# Substitutions in a nanobody designed against a DUF4440 protein

The starting design is a nanobody (VHH) with no well-defined modelled position on its target, a DUF4440 domain-containing protein from Teredinibacter turnerae. All structures described here, and all gains, losses and neutral effects, are computed estimates rather than measurements.

Target sequence: MQEVIELEKRLLEPAIRRSRPLHESLLHPEFVEIGYSGTEYTREDVIVSLVSCSGIEDKFFTRDFSLGPVTESLCLLTYKSASVQELGEMHRFAIRSSIWKFEGGRWQLRFHQATPVVEGFSTIT

Starting nanobody: QVQLVETGGGLVQPGGSLRLSCTASGFTVRSNHMTWYRQAPGKQRELVAVILANSDETNYTDSVRGRFTISRDNTKNMVYLQMNSLKPEDTAVYYCNVLTIASWGQGTQVTVSS

Modelled complex:
Amino acid sequence: MQEVIELEKRLLEPAIRRSRPLHESLLHPEFVEIGYSGTEYTREDVIVSLVSCSGIEDKFFTRDFSLGPVTESLCLLTYKSASVQELGEMHRFAIRSSIWKFEGGRWQLRFHQATPVVEGFSTIT
Amino acid sequence: QVQLVETGGGLVQPGGSLRLSCTASGFTVRSNHMTWYRQAPGKQRELVAVILANSDETNYTDSVRGRFTISRDNTKNMVYLQMNSLKPEDTAVYYCNVLTIASWGQGTQVTVSS
Repeated sequence: MQEVIELEKRLLEPAIRRSRPLHESLLHPEFVEIGYSGTEYTREDVIVSLVSCSGIEDKFFTRDFSLGPVTESLCLLTYKSASVQELGEMHRFAIRSSIWKFEGGRWQLRFHQATPVVEGFSTIT
Repeated sequence: QVQLVETGGGLVQPGGSLRLSCTASGFTVRSNHMTWYRQAPGKQRELVAVILANSDETNYTDSVRGRFTISRDNTKNMVYLQMNSLKPEDTAVYYCNVLTIASWGQGTQVTVSS
């Protein structure tokens, strides 16, 4: 079950995110997402957006992964993230939730939601 | 049980060549996206090359494009990475993997000494 943390990180790799066939291999057929802006996306919406993207390189900072089993085949993963700009400045701070489902001998991402953290993460104390 | 065993690494001079091999068991390489990753000391693992399931379509990270070639032999259930024109920057442990499998093999060390 700890392996879903590695799989989540693979979805954040630019080479994986930009490749339709590689990205698809990690998504459950019924995958849905609520994006940083609050927009709801289906699996096909996410895949289509990757095809239409001009190749802006996204780098993510992530920390504080918390993994909770829900059933033997279903787990909840939460973590903190930020997008890293070319000059190292961070923005788009979020707490993210993912549900991973084990089915057909593999884990697939079933649900993902970003919750924006407008003030960023506290560095005080 | 899924297993991936990497071989063929070694010490080579800049401009040299090596061919890495990956022996897969517990699944078929034809029906899976097969990848090579590498990890240099003190760095995160990075994707190097991919060969797509049920096709011969390949892709590469920019730093190796034109120098490295991923291929597979479906009859032997093996994946290869032909590395030409090697540079010191290619020094790393190389891993074969399937994206849906989070565990890693031991990898094979490639050292390009200048």

Residues are numbered sequentially along each chain, not by an antibody scheme. Substitutions are always in the nanobody, and each candidate is built on the best design so far, initially the starting sequence.

## The three CDR loops

The first candidate combines Arg30Asn/His33Phe in CDR1 with Ile101Gly in CDR3, at positions with no established contacts. Set against the starting design, it is predicted to be a weaker binder. It also lacks a settled pose, so contacts cannot explain the decline.

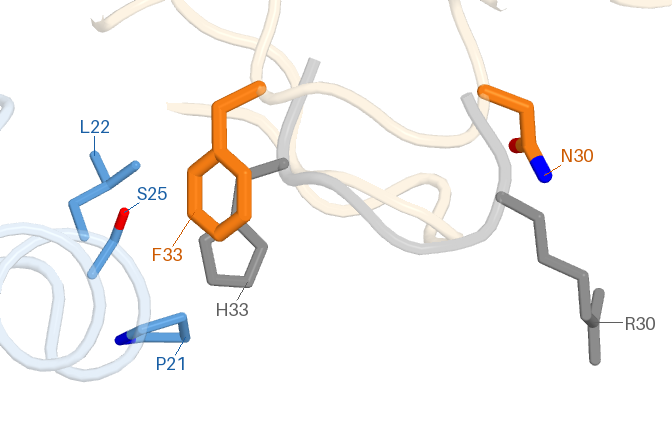
His33Phe and Arg30Asn with target Pro21, Leu22 and Ser25; in the close-ups, old side chains are gray, new ones orange and target residues blue. Here and below, any dashes link polar atoms that lie close in one sampled model; some don't hold up in repeat predictions, and the text doesn't count them.

Leu52Phe/Leu99Thr replaces leucines in CDR2 and CDR3, neither with a known partner. Judged against the starting design, the pair diminishes predicted binding. The nanobody remains unplaced, and the effects of the aromatic ring and the shorter, polar threonine cannot be separated.

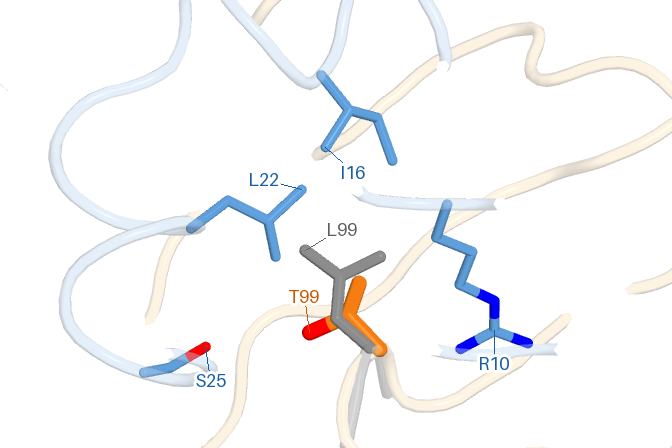
Leu99Thr with target Arg10, Ile16, Leu22 and Ser25.

Leu99Met/Thr100Ala alters adjacent CDR3 residues, again without defined contacts. It is likely a setback, and the starting design is kept. No reliable pose emerges to show whether the flexible methionine or the trimmed threonine matters more.

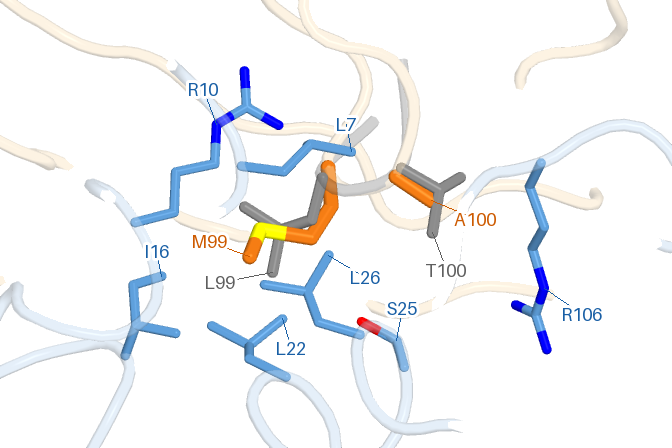
Leu99Met/Thr100Ala with target residues including Arg10, Leu22, Leu26 and Arg106.

Leu52Gln/Thr100Ile makes an unplaced CDR2 residue polar and an unplaced CDR3 residue hydrophobic. Adding the pair should make binding tighter, and it becomes the best design so far. A pose now appears, with Gln52 against target Pro21 and Leu22, and Ile100 against target Ser25. Both loops may gain a foothold on this helical patch, though neither substitution is tested alone.

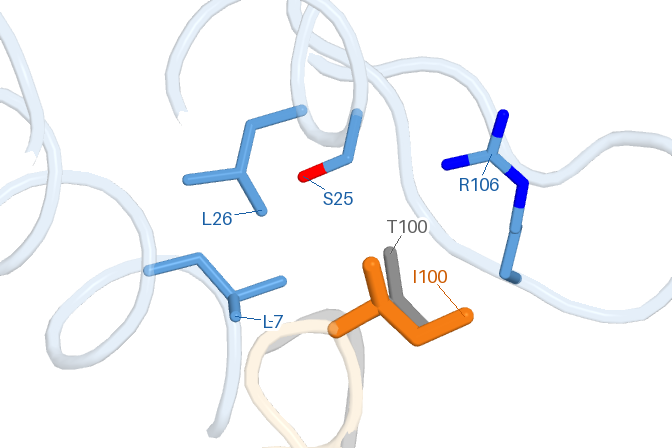
Thr100Ile with target Leu7, Ser25, Leu26 and Arg106.

## CDR3 and positions in CDR2

Ile100Thr/Ile101Arg acts on CDR3, where Ile100 rests on target Ser25 and the Ile101 backbone hydrogen-bonds to target Arg10. With these swapped in, the nanobody is expected to bind about as well as the best design so far, which is retained. Both contacts persist, and Arg101 adds a salt bridge to target Glu3 and packing on target Glu3 and Phe102. The nanobody's Ala102 gains a backbone hydrogen bond to Glu3 but leaves target Leu7, so gains and losses may cancel.

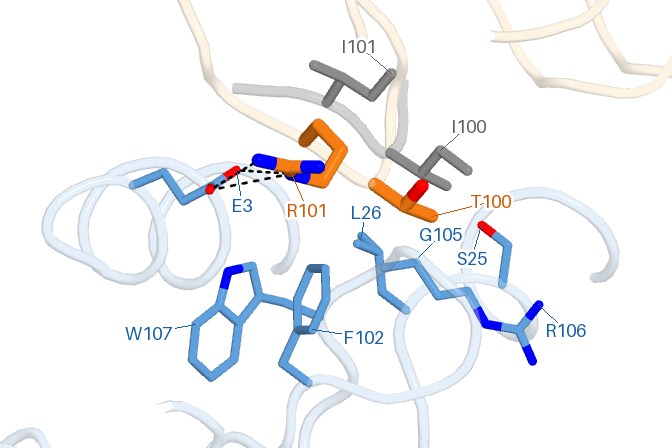
Ile100Thr/Ile101Arg with target residues including Glu3, Ser25, Phe102 and Arg106.

Asn97His/Leu99Ser also lies in CDR3. Asn97 grazes target Arg10, while Leu99 hydrogen-bonds to it through the backbone and packs on target Ile16 and Leu22. The variant, set against the best design so far, is a far weaker binder in the model and has no dependable pose. Serine is probably too small and polar to replace leucine's hydrophobic packing, although His97 may contribute.

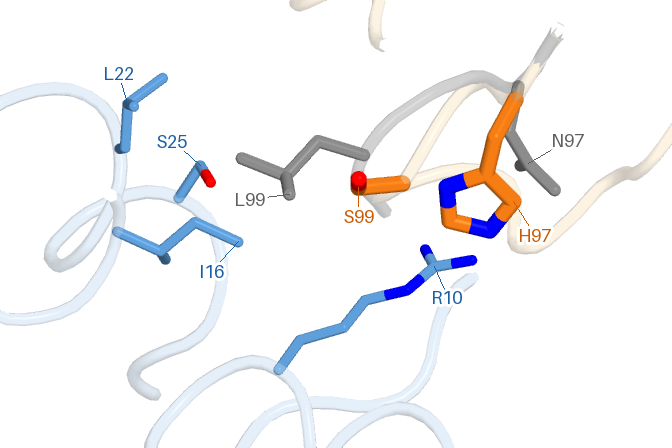
Leu99Ser/Asn97His, laid onto the earlier design's pose, with target Arg10, Ile16, Leu22 and Ser25.

Asn59Asp/Ala102Met changes a CDR2 residue that brushes target Ala15 and a CDR3 alanine seated against target Glu3, Glu6 and Leu7. Judged against the best design so far, it greatly diminishes predicted binding, and the pose dissolves. Methionine may be too large to sit so near the target helix, but the new charge at position 59 cannot be excluded.

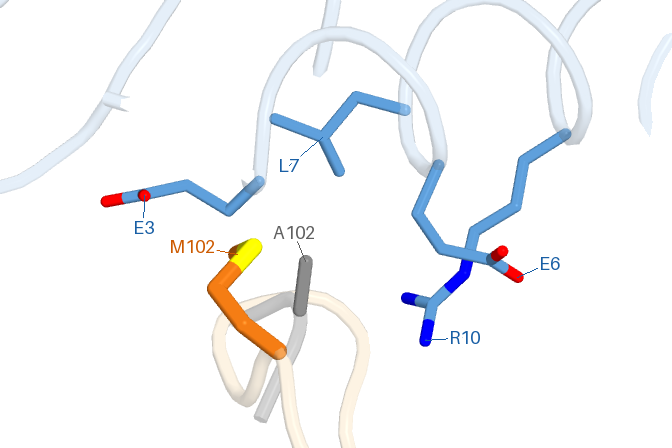
Ala102Met with target Glu3, Glu6, Leu7 and Arg10.

## CDR2 and the far end of CDR3

In Val50Tyr/Gln52Leu/Ile101Arg, the outgoing CDR2 residues both touch target Leu22, Gln52 also meets target Pro21, and the Ile101 backbone bonds to target Arg10. The combination is likely a large improvement and is carried forward. Tyr50 keeps the Leu22 contact while packing on and hydrogen-bonding to target Ser19. Leu52 rests on Pro21, and Arg101 shows only the existing backbone bond.

Elsewhere, framework Tyr37 gains packing and a hydrogen bond with target Glu13, and framework Leu47 shifts from target Ile16 to Ala15. Nanobody Leu99 also leaves Ile16, and Ile100 leaves target Ser25. Tyrosine's reach and hydroxyl plausibly help reseat the nanobody, though the three substitutions share the credit.

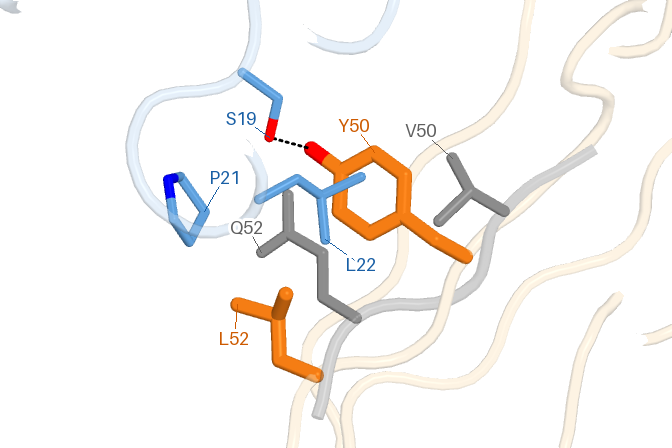
Gln52Leu and Val50Tyr with target Ser19, Pro21 and Leu22.

Ile100Thr/Ser103Val replaces an isoleucine now lying against target Arg106 and a CDR3 serine with no steady partner. Adding the pair should tighten binding, and it becomes the best design so far. Thr100 packs on target Leu26 and Arg106 and forms a backbone-to-backbone hydrogen bond with target Trp107, while Val103 only skims target Glu3.

Nanobody Arg101 now packs on target Glu3 and Phe102, with a salt bridge to Glu3, and nanobody Ala102 regains target Leu7. Arg101 gives up its bond to target Arg10, and packing is lost between Leu99 and Arg10 and between Tyr37 and target Glu13. CDR3 may be settling closer to the target strand. Threonine brought no such backbone bond in its earlier pairing with Arg101, so context seems to matter.

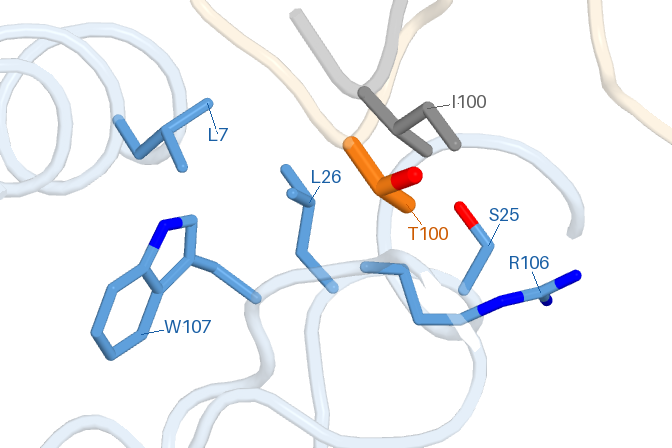
Ile100Thr with target Leu7, Ser25, Leu26, Arg106 and Trp107.

Tyr50Val/Arg101Ala shortens the tyrosine that meets target Ser19 and Leu22 and the arginine that meets target Glu3 and Phe102. With both swapped in, the nanobody ends up a far weaker predicted binder, without a stable pose. Valine lacks the hydroxyl and alanine the charge, so anchors in two loops probably disappear together.

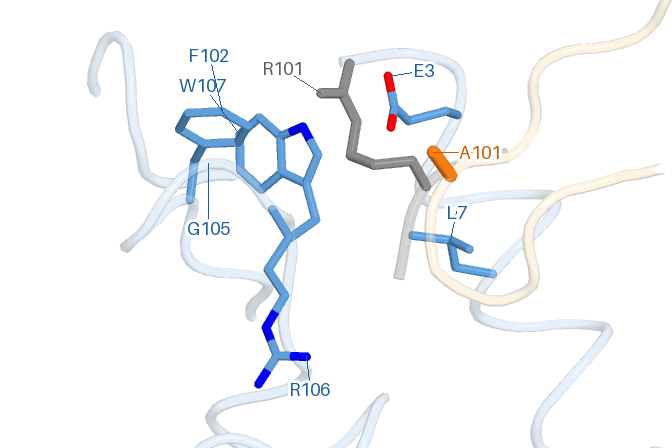
Arg101Ala with target residues including Glu3, Leu7, Phe102 and Arg106.

## CDR1, CDR2 and the middle of CDR3

His33Tyr/Tyr50Val changes two residues that pack on target Leu22. His33, in CDR1, also hydrogen-bonds to the backbone of target Pro21, and Tyr50 to target Ser19. The variant, set against the best design so far, is modelled as a much weaker binder. Tyr33 keeps the histidine's contacts and adds packing on target Pro21 and Ser25. Val50 retains only Leu22, and the bond between framework Tyr37 and target Glu13 is lost. This points to the removal of Tyr50 as the likelier cause, although Tyr33 is not tested separately.

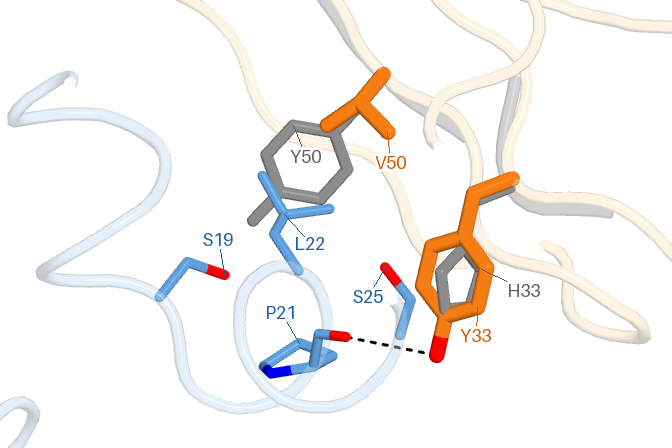
His33Tyr/Tyr50Val with target Ser19, Pro21, Leu22 and Ser25.

Asn32Gln/Thr100His/Ala102His lengthens a CDR1 residue with no regular contact and puts rings at two CDR3 positions. Thr100 lies against target Leu26, Arg106 and Trp107, and Ala102 against target Glu3, Glu6 and Leu7. Judged against the best design so far, the set sharply reduces computed binding and leaves the pose unresolved. Both CDR3 residues hydrogen-bond through their backbones, a close approach that the rings may obstruct.

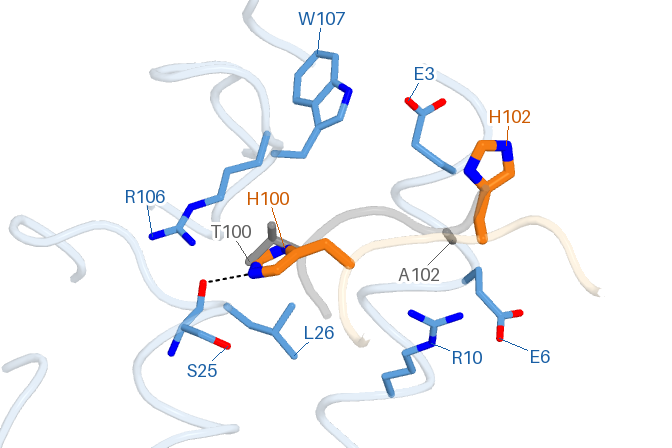
Thr100His and Ala102His with target residues including Glu3, Glu6, Leu26 and Trp107.

Leu52His/Arg101Ile/Ala102Lys replaces the leucine on target Pro21, the arginine paired with target Glu3, and the alanine beside the same glutamate. It is likely a major setback, and no convincing pose remains. Isoleucine cannot form the salt bridge, and lysine may be too long for position 102 despite the nearby acidic residues. The share due to His52 is unknown.

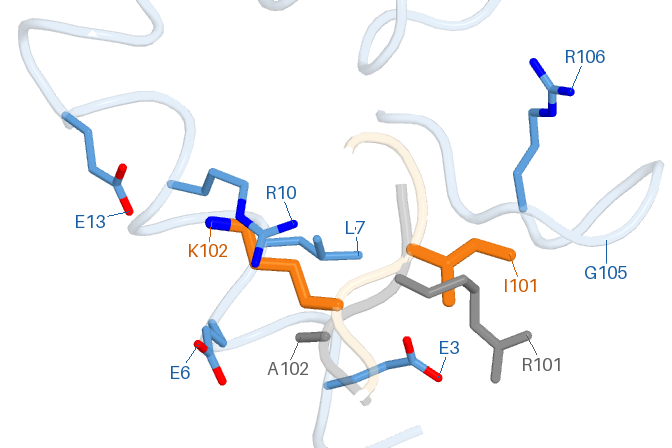
Arg101Ile and Ala102Lys, laid onto the earlier design's pose, with target residues including Glu3, Glu6, Leu7 and Arg10.

Thr100Tyr/Ala102Tyr substitutes the threonine beside target Leu26, Arg106 and Trp107 and the alanine on target Glu3, Glu6 and Leu7. Adding the two tyrosines should make binding far weaker. The nanobody can no longer be placed reliably, consistent with too little room at one or both sites.

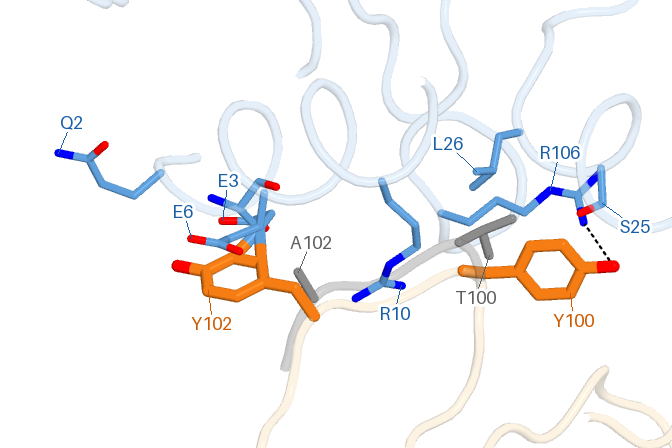
Thr100Tyr/Ala102Tyr with target residues including Glu3, Glu6, Leu26 and Arg106.

Tyr50Leu/Val103Ser exchanges the tyrosine on target Ser19 and Leu22 and the valine at the fringe of target Glu3. Swapping these in yields a much weaker predicted binder with no defined pose. Leucine is hydrophobic but cannot hydrogen-bond to Ser19 through its side chain. Since an earlier design holds its pose with Ser103, the loss of Tyr50 is the more probable cause.

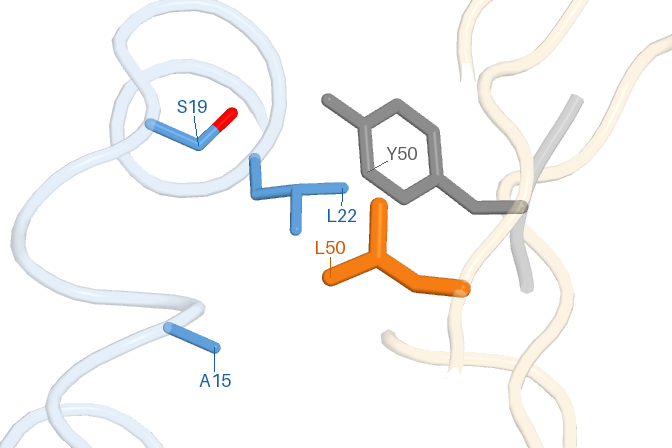
Tyr50Leu with target Ala15, Ser19 and Leu22.

Thr100Tyr/Ala102His again replaces the threonine bonded to target Trp107 and the alanine bonded to target Glu3. The variant, set against the best design so far, is expected to bind far more weakly, and its pose is indeterminate. Crowding is again plausible, though it cannot be assigned to either position.

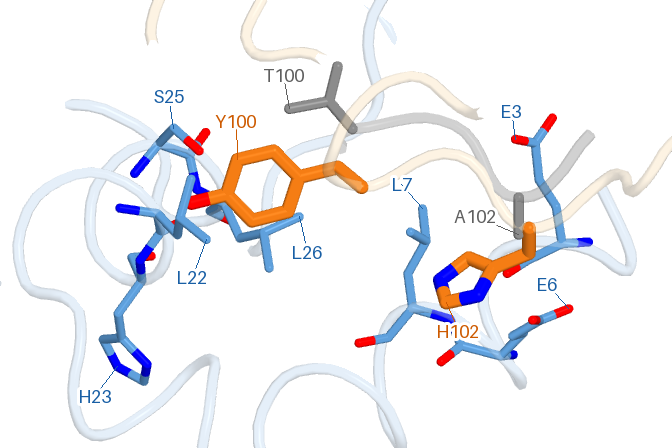
Thr100Tyr/Ala102His, laid onto the earlier design's pose, with target residues including Glu3, Glu6, Ser25 and Leu26.

## The complete interface

The best design overall is the Ile100Thr/Ser103Val candidate, which has a confidently modelled interface and is predicted to bind far better than the start. Because positions 52 and 100 return to their original residues, its net change is Val50Tyr/Ile101Arg/Ser103Val.

Final nanobody: QVQLVETGGGLVQPGGSLRLSCTASGFTVRSNHMTWYRQAPGKQRELVAYILANSDETNYTDSVRGRFTISRDNTKNMVYLQMNSLKPEDTAVYYCNVLTRAVWGQGTQVTVSS

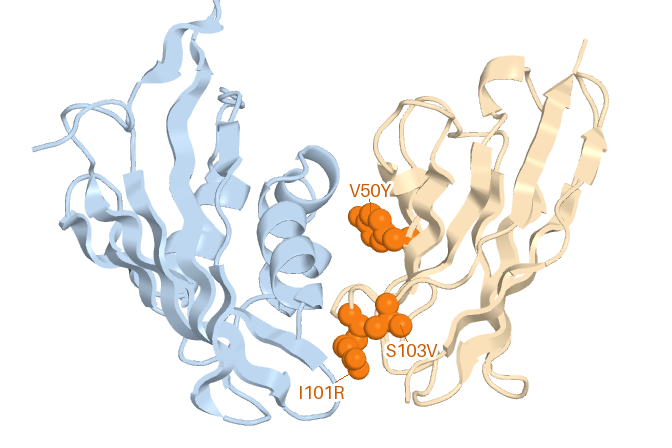
The whole final complex, with the target pale blue, the nanobody pale orange and side chains that differ from the start as orange spheres.

The predictions favor a nanobody that covers the target's Ser19, Pro21 and Leu22 with CDR1 and CDR2. Tyrosine at position 50 offers both packing and a hydrogen bond, supported by His33 and Leu52. In CDR3 they favor leucine at 99 against target Leu22, compact threonine at 100 beside the Arg106–Trp107 strand, positively charged arginine at 101 for target Glu3, and small alanine at 102 against the helix bearing Glu3, Glu6 and Leu7.

Nanobody Asn97 and the Leu99 backbone hydrogen-bond to target Arg10. The framework completes the modelled interface, with Tyr37 on target Glu13, Leu47 on target Ala15, and Arg45 and Trp104 on target Glu6.

The predictions disfavor aliphatic replacements for Tyr50, uncharged replacements for Arg101, small polar residues at 99, rings at 100 and bulk at 102. Each of these is tested only alongside other substitutions, so the preferences are inferences, best supported at positions 50 and 102, where they recur most often.